# Designing a nanobody against a peptidase

The surface this nanobody covers is mostly helical. Small alanines and larger hydrophobic side chains lie beside polar residues, with charged groups on the neighboring loops.

The target, a peptidase or one domain of it: MIKSFGHRALKRLYEQDDGSRLPQDMVPRIAAILAALDSAGSPQDLDRPSLRLHPLKGKRQGKWAVTVRANWRITFSMSDGNAFDVDFEDYH

The starting nanobody: EVQLLESGGGLVQAGDSLRLSCAASGRTVLINAMGWFRQAPGKEREFVAAIRYLDDSTYYADSVKGRFTISRDNAKNTVYLQMNSLKPEDTAIYYCAAARKLRRDGYYYEEEYNYWGQGTQVTVSS

The predicted pose of the binder on its target:
């Protein structure tokens, strides 16, 4: 399950099936990533080449990132099969 | 709540092609995979094909590999099954199914799928 979000528009999509506050061309891929996080047992369940799953370092150690497209990514942490602090960011 | 609606079934001759569609509506955001299953008269329902939404990877039963292609339209929550070189053995009711939670190798188990369409009949005569 996803237990918490750092981004209101992701929460809105996950809880209400309403992607109107996200870039529309990215909504299908964002939804697929949220669905995968909801069912994932570990970050490795998102380890697909196109997602470029990788751990974050430094002050964000313990978090993971996957690529939505270009410079946009979803970041999250996982514990006991739950995802936390799911966020959507542009990392230019 | 997700609703699935199949279309495209019918009566065709052996060797013909047919394309099934499955439109998903309702709360579709948490769907991880879509699949097709079929049930011939007097037989158990069996796996045909599946597609995972995360990376569009596809899976097929051995009996349909090379003849059937599963695909989807990301913008419309619609999944297709292109069925080529149809045989009388392909005669069945074809069911669309959707999974919210799908184990890594669980795509061919019907109990992994949470939502089911009503089915569409495909009949292949010789």
């Amino acid at each position: 399950m996803i237990k918490s979000f750092g981004h209101r528009a992701l929460k809105r999509l996950y809880e209400q099936d309403d992607g109107s506050r996200l870039p529309q061309d990215m909504v299908p891929r964002i939804a697929a990533i949220l669905a995968a996080l909801d069912s994932a047992g570990s970050p490795q369940d998102l380890d697909r080449p196109s997602l470029r799953l990788h751990p974050l370092k430094g002050k964000r150690q313990g978090k993971w990132a996957v690529t939505v497209r270009a410079n946009w990514r979803i970041t999250f942490s996982m514990s006991d099969g739950n995802a936390f602090d799911v966020d959507f960011e542009d990392y230019h | 709540e997700v609703q699935l609606l199949e279309s495209g079934g019918g009566l065709v001759q052996a060797g013909d092609s047919l394309r099934l569609s499955c439109a998903a509506s309702g709360r579709t955001v948490l769907i991880n995979a879509m699949g097709w299953f079929r049930q011939a008269p007097g037989k158990e329902r069996e796996f045909v094909a599946a597609i995972r939404y995360l990376d569009d990877s596809t899976y097929y039963a051995d009996s349909v590999k090379g003849r059937f292609t599963i695909s989807r339209d990301n913008a419309k929550n619609t999944v297709y099954l292109q069925m080529n070189s149809l045989k009388p053995e392909d005669t069945a009711i074809y069911y669309c199914a959707a999974a919210r939670k799908l184990r890594r190798d669980g795509y061919y188990y019907e109990e992994e799928y949470n939502y089911w369409g009503q089915g569409t009949q495909v009949t292949v005569s010789s």

Numbering is sequential along each chain and follows no antibody scheme. All structures and binding changes here are computed, not measured. Each trial mutates the best design so far, called the reference. Mutated residues always belong to the binder.

## Trial 1: Val29Trp and Arg104Asp

Val29, in CDR1, rests against target Leu13, Asp17 and Ala31, while Arg104, in CDR3, has no lasting contact. The Val29Trp/Arg104Asp variant is predicted to bind less tightly than the reference.

Trp29 reaches target Tyr14 but leaves Leu13 and Ala31, and binder Arg27 loses its hydrogen bond to the Tyr14 backbone. Asp104 pairs with target Arg48 but also approaches the like-charged Asp45. Either mutation could be responsible, and neither is kept.

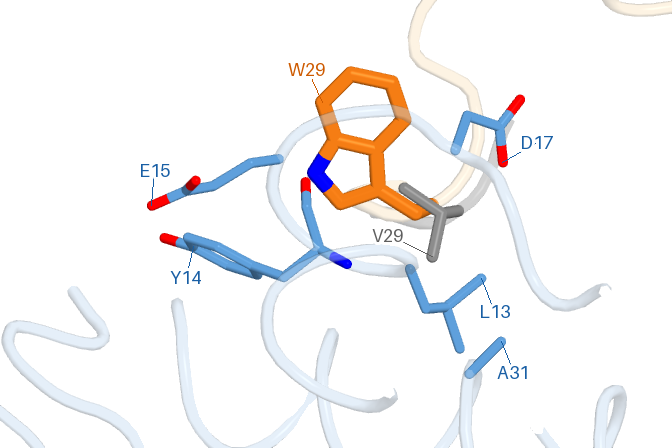
Val29Trp near target Leu13, Tyr14, Asp17 and Ala31, with the old side chain gray, the new one orange and target residues blue. Only one of the repeated predictions is pictured each time, with dashes for its possible hydrogen bonds; the description keeps to bonds found in a majority of the models.

## Trial 2: Lys101Glu, Arg103Phe and Tyr109Thr

Of these CDR3 residues, only Lys101 holds a steady contact, with target Ser39. The modeled complex suggests that the three mutations tighten binding, and all enter the reference.

The new side chains contribute little directly, and binder Asn32 loses a hydrogen bond to Ser39. However, the unchanged Leu102 now lies against target Ala36 and Asp45, and its backbone hydrogen-bonds to Ser39. The loop may be better seated, though no single mutation can be credited.

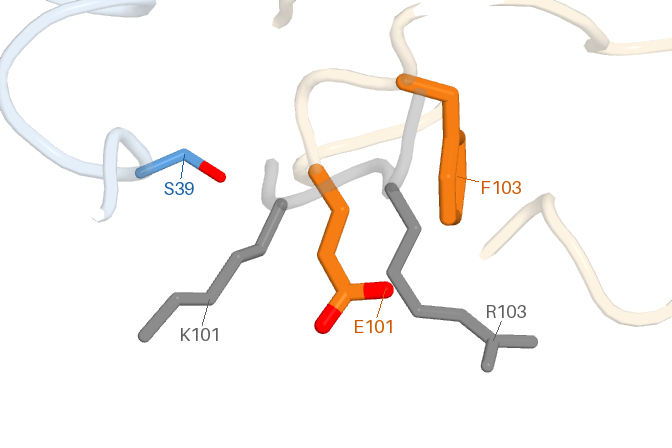
Lys101Glu and Arg103Phe, with target Ser39.

## Trial 3: Arg52Ala

Arg52, in CDR2, sits close to target Arg48, placing positive charges together. In the model, Arg52Ala seems to help, and it is carried forward.

Ala52 makes no steady contact, and a salt bridge between binder Arg104 and target Asp45 disappears. The likely benefit is relief of repulsion: removing an unfavorable neighbor can improve an interface without adding a contact.

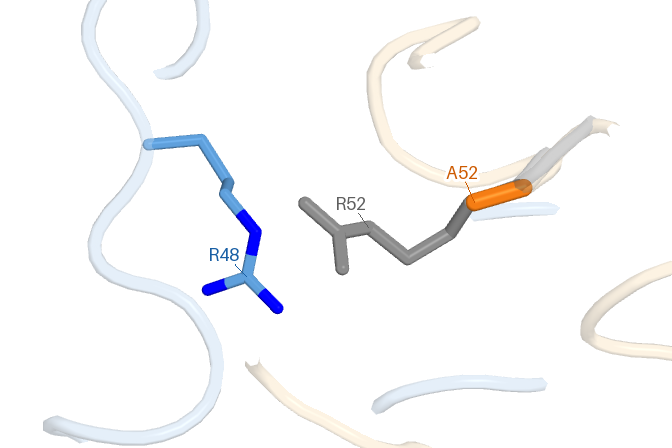
Arg52Ala, with target Arg48.

## Trial 4: Val29Leu, Asn32Gln and Leu54Phe

Val29 touches target Leu13, Asp17 and Ala31. Asn32, in CDR1, hydrogen-bonds to the backbone of target Ala35 and Ala36, and Leu54, in CDR2, nestles among Ile33, Ala36, Arg48 and Leu51. Per the model, these mutations probably impair recognition severely.

No reliable binding arrangement emerges. Each replacement is larger, so crowding is plausible, but this trial cannot locate it. The reference stands.

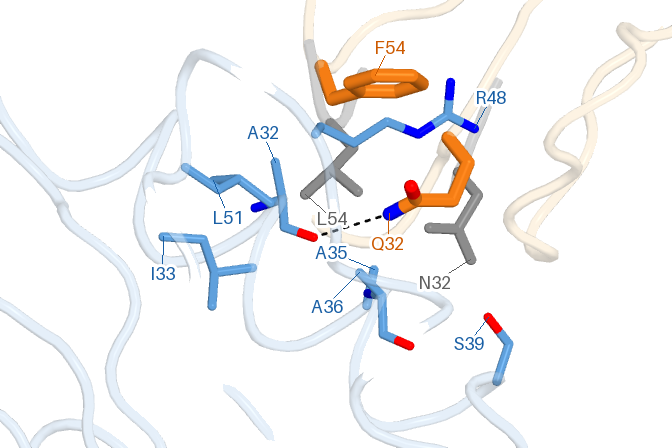
Leu54Phe and Asn32Gln, with target Ile33, Ala35, Ala36, Arg48 and Leu51.

## Trial 5: Asn32Pro

Asn32 lies against target Ala35 and bonds to the backbone there and at Ala36. The Asn32Pro variant is predicted to bind far less tightly and is dropped.

Pro32 only grazes Ala35. Proline has no hydrogen-bond donor, which probably explains the loss, and a new contact between binder Leu54 and target Leu46 does not compensate.

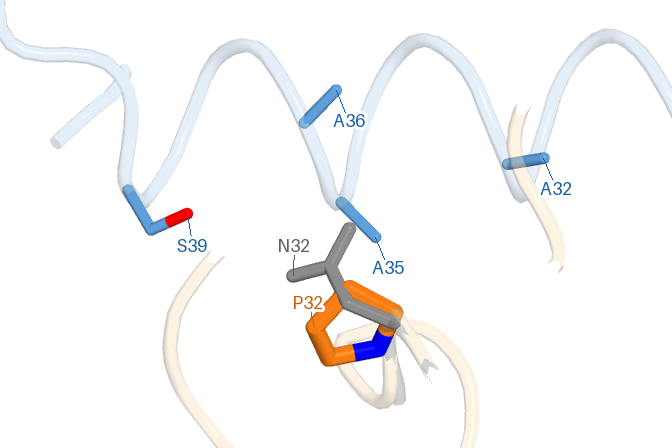
Asn32Pro, with target Ala32, Ala35, Ala36 and Ser39.

## Trial 6: Asn32Tyr and Leu102Tyr

Asn32 engages the backbone of target Ala35 and Ala36, while Leu102 contacts Ala36, Ser39 and Asp45. The modeling suggests that the two tyrosines greatly loosen binding, so neither is kept.

The variant cannot be placed with confidence. Both original residues meet Ala36, and there may be too little room there for aromatic rings.

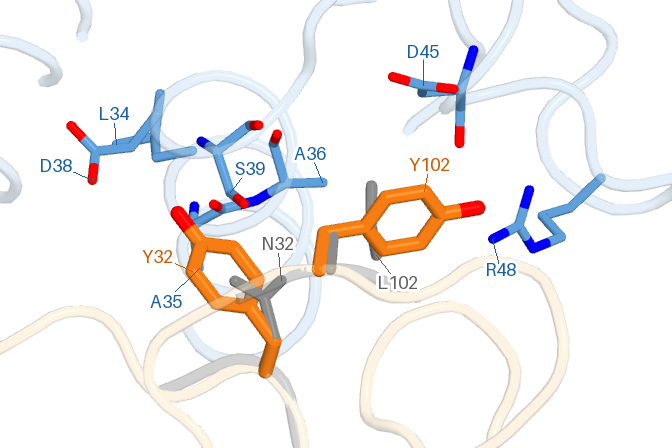
Leu102Tyr and Asn32Tyr laid onto the reference pose, with target Ala35, Ala36, Ser39 and Asp45.

## Trial 7: Arg27His and Asn32Trp

Both CDR1 residues hydrogen-bond to the target's backbone, Arg27 at Tyr14 and Asn32 at Ala35 and Ala36. Computationally, the pair of mutations seems to hurt badly, and the reference stays.

The resulting complex is too uncertain to read contacts from. Histidine may lack arginine's reach, and tryptophan is a bulky substitute for a small amide, but their effects cannot be separated.

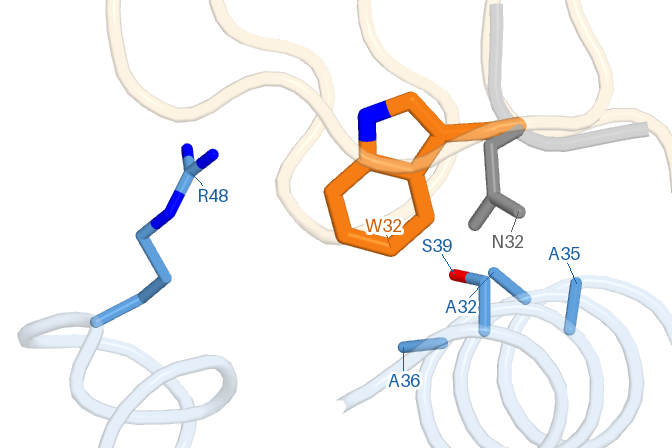
Asn32Trp, with target Ala35, Ala36 and Ser39.

## Trial 8: Thr28His and Asp55Trp

Thr28, in CDR1, hydrogen-bonds to target Asp17 through both backbone and side chain. Asp55, in CDR2, forms a salt bridge with target Arg48. Per the model, these mutations probably weaken recognition greatly, and both are discarded.

His28 still bonds to Asp17, though the backbone bond is gone. Trp55 leans on Arg48 without pairing its charge, and binder Leu54 trades Arg48 for target Ala32. The lost salt bridge is a plausible, though unisolated, cause.

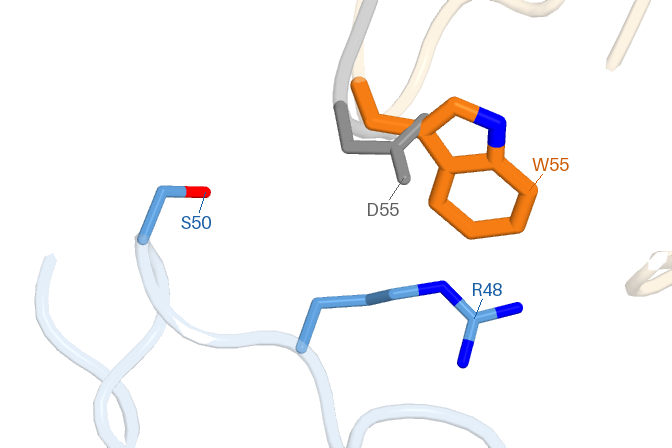
Asp55Trp, with target Arg48 and Ser50.

## Trial 9: Asn32Ile, Leu54Glu and Glu101Thr

Asn32 bonds to the target helix, Leu54 occupies the patch around target Ile33 and Leu51, and Glu101 only brushes target Ser39. This variant is predicted to bind far less tightly and is set aside.

No trustworthy arrangement is found. Isoleucine's side chain cannot hydrogen-bond, and glutamate would bring charge into a largely nonpolar patch, so either could be costly.

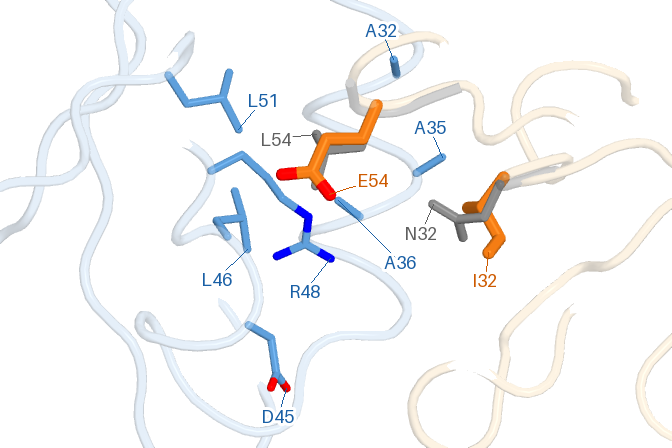
Leu54Glu and Asn32Ile laid onto the reference pose, with target Ala35, Ala36, Arg48 and Leu51.

## Trial 10: Leu54Asp, Asp55Asn and Leu102Asn

Leu54 and Leu102 both cover target Ala36, and Asp55 pairs with target Arg48. The modeling suggests that these mutations sharply loosen binding, leaving the reference unchanged.

The binder's placement is again uncertain. Two hydrophobic side chains become polar and the salt-bridging residue becomes neutral, so several losses may add up.

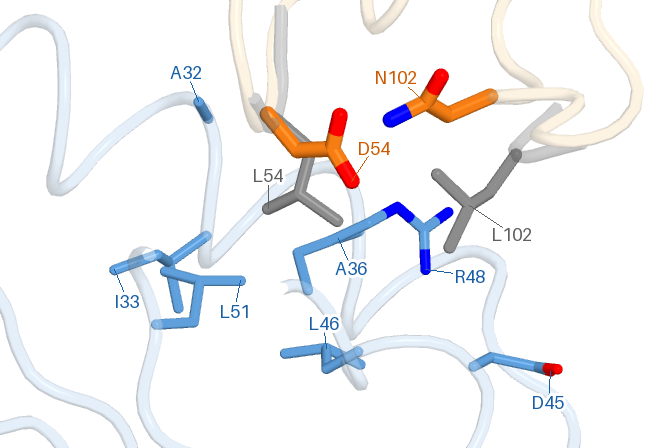
Leu54Asp and Leu102Asn laid onto the reference pose, with target Ile33, Ala36, Asp45, Arg48 and Leu51.

## Trial 11: Asn32Gln

Asn32 bonds to the backbone of target Ala35 and Ala36. Glutamine, now tried alone, carries the same amide one carbon farther out. In the model, the change seems to hurt greatly, and it is not kept.

Gln32 retains the contact and bond with Ala35 but loses the bond to Ala36. Together with the proline result, this suggests that the site needs a donor at just the right distance.

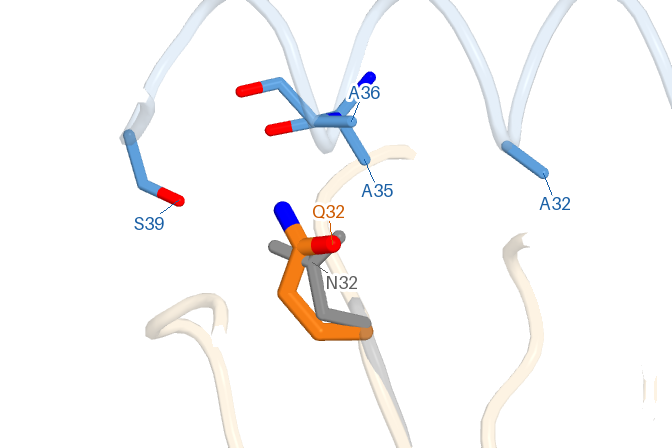
Asn32Gln, with target Ala35, Ala36 and Ser39.

## Trial 12: Phe103Tyr

Phe103, in CDR3, only skims target Arg48. Per the model, Phe103Tyr probably leaves recognition intact, and the reference keeps phenylalanine.

Tyr103 is just as peripheral, which may be why its hydroxyl matters so little. Binder Glu101 gains a hydrogen bond to target Ser39 without evident benefit.

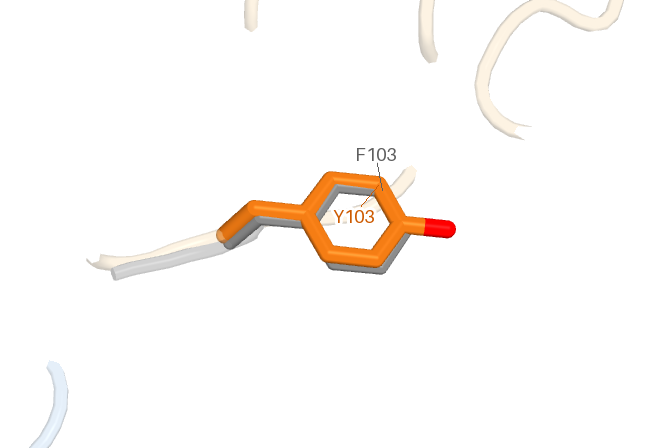
Phe103Tyr, with no target residue close enough to draw.

## Trial 13: Ile31Ala, Ala99Gly and Leu102Ser

Ile31, in CDR1, grazes target Ala35, and Ala99, in CDR3, has no steady contact. Leu102 meets target Ala36, Ser39 and Asp45. The variant is predicted to bind far less tightly and is dropped.

None of the smaller residues holds a contact. Binder Leu30 also leaves target Tyr14 and Asp38, and Asn32 loses its bond to Ala35. Trimming these side chains may remove both direct packing and support for CDR1.

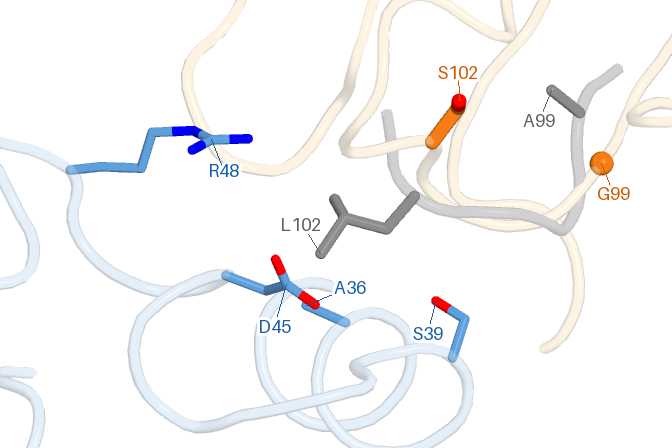
Leu102Ser and Ala99Gly, with target Ala36, Ser39, Asp45 and Arg48.

## Trial 14: Gly26Ala and Arg104Pro

Gly26, in CDR1, lightly touches target Asp17, while Arg104 now sits near the like-charged target Arg48. The modeled complex suggests that these mutations loosen binding, so neither is kept.

Ala26 remains marginal, Pro104 has no lasting contact, and binder Thr28 loses its side-chain bond to Asp17. Both mutations restrict the backbone, which may outweigh any relief of repulsion.

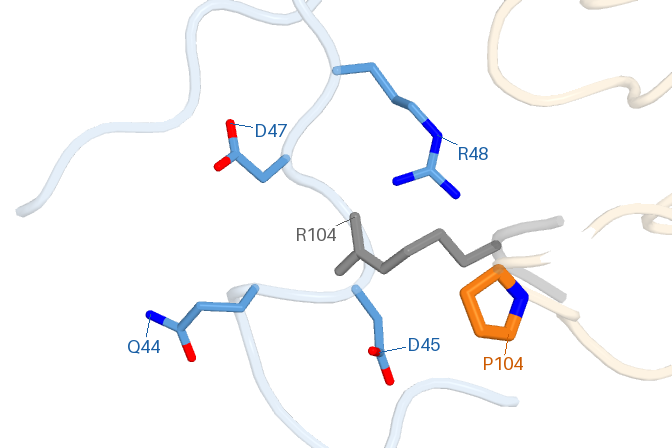
Arg104Pro, with target Gln44, Asp45, Asp47 and Arg48.

## Trial 15: Asn32Pro and Asp55Glu

Asn32 bonds to the backbone of target Ala35 and Ala36, and Asp55 pairs with target Arg48. By prediction, the combination seems to hurt badly, and it is discarded.

Pro32 again makes only glancing contact. Glu55 still touches Arg48 but exchanges the salt bridge for a bond to the target's Ser50 backbone. Proline alone already carried a large penalty, so glutamate's own effect is unclear.

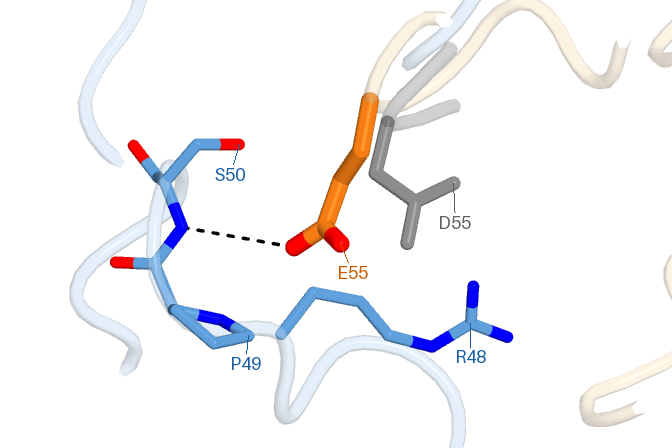
Asp55Glu, with target Arg48, Pro49 and Ser50.

## Trial 16: Ser57Thr and Glu112Gln

Neither Ser57, in CDR2, nor Glu112, in CDR3, steadily touches the target. Per the model, these mutations probably enhance recognition, and both enter the reference.

The new residues make no lasting contact either, so the contacts do not explain the gain.

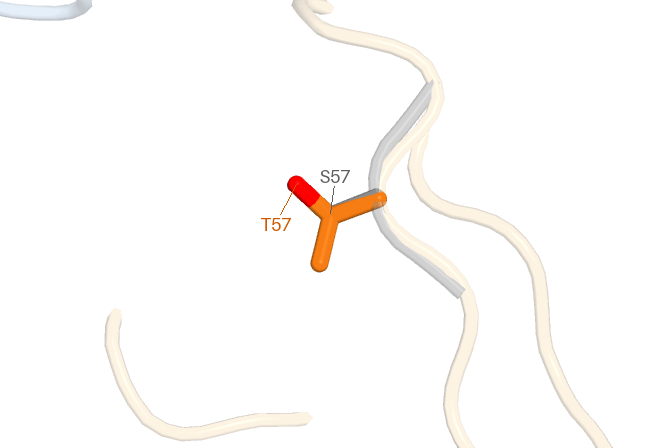
Ser57Thr and Glu112Gln, with no target residue close enough to draw.

## The resulting design

The best design combines Arg52Ala, Ser57Thr, Lys101Glu, Arg103Phe, Tyr109Thr and Glu112Gln. It is predicted to bind far more tightly than the start, through a confidently modeled interface.

Its sequence: EVQLLESGGGLVQAGDSLRLSCAASGRTVLINAMGWFRQAPGKEREFVAAIAYLDDTTYYADSVKGRFTISRDNAKNTVYLQMNSLKPEDTAIYYCAAARELFRDGYYTEEQYNYWGQGTQVTVSS

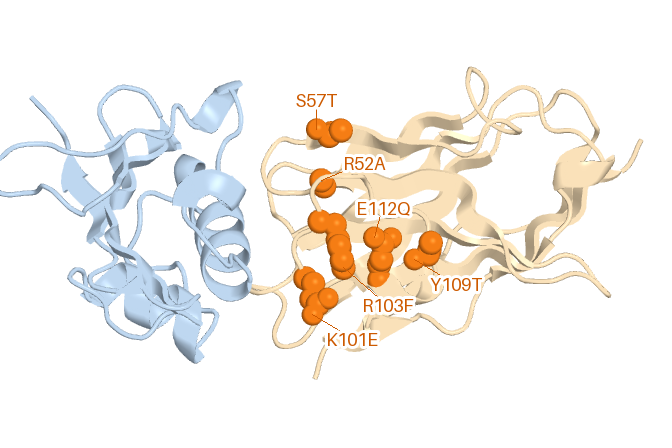
The final complex, with the target pale blue, the binder pale orange and side chains that differ from the start as orange spheres.

## What this target wants from a binder

The predictions most clearly favor asparagine at binder position 32, bonding to the backbone of target Ala35 and Ala36. Elsewhere in CDR1, they favor keeping Arg27 and Thr28 for hydrogen bonds to target Tyr14 and Asp17, with hydrophobic Val29 and Leu30 packing around Tyr14.

They also favor leucines at binder positions 54 and 102, covering target Ala36, and aspartate at 55, paired with target Arg48, although these positions were only mutated in combinations. In the final model, binder Arg100 adds a salt bridge to target Asp38, and Arg104 bonds to the Gln44 backbone despite lying near Arg48.

The predictions argue against positive charge at position 52, where a small neutral residue does better, and against enlarging, shrinking or adding polarity to the central packing residues. The gains come from mutations around those contacts that leave the residues making them in place.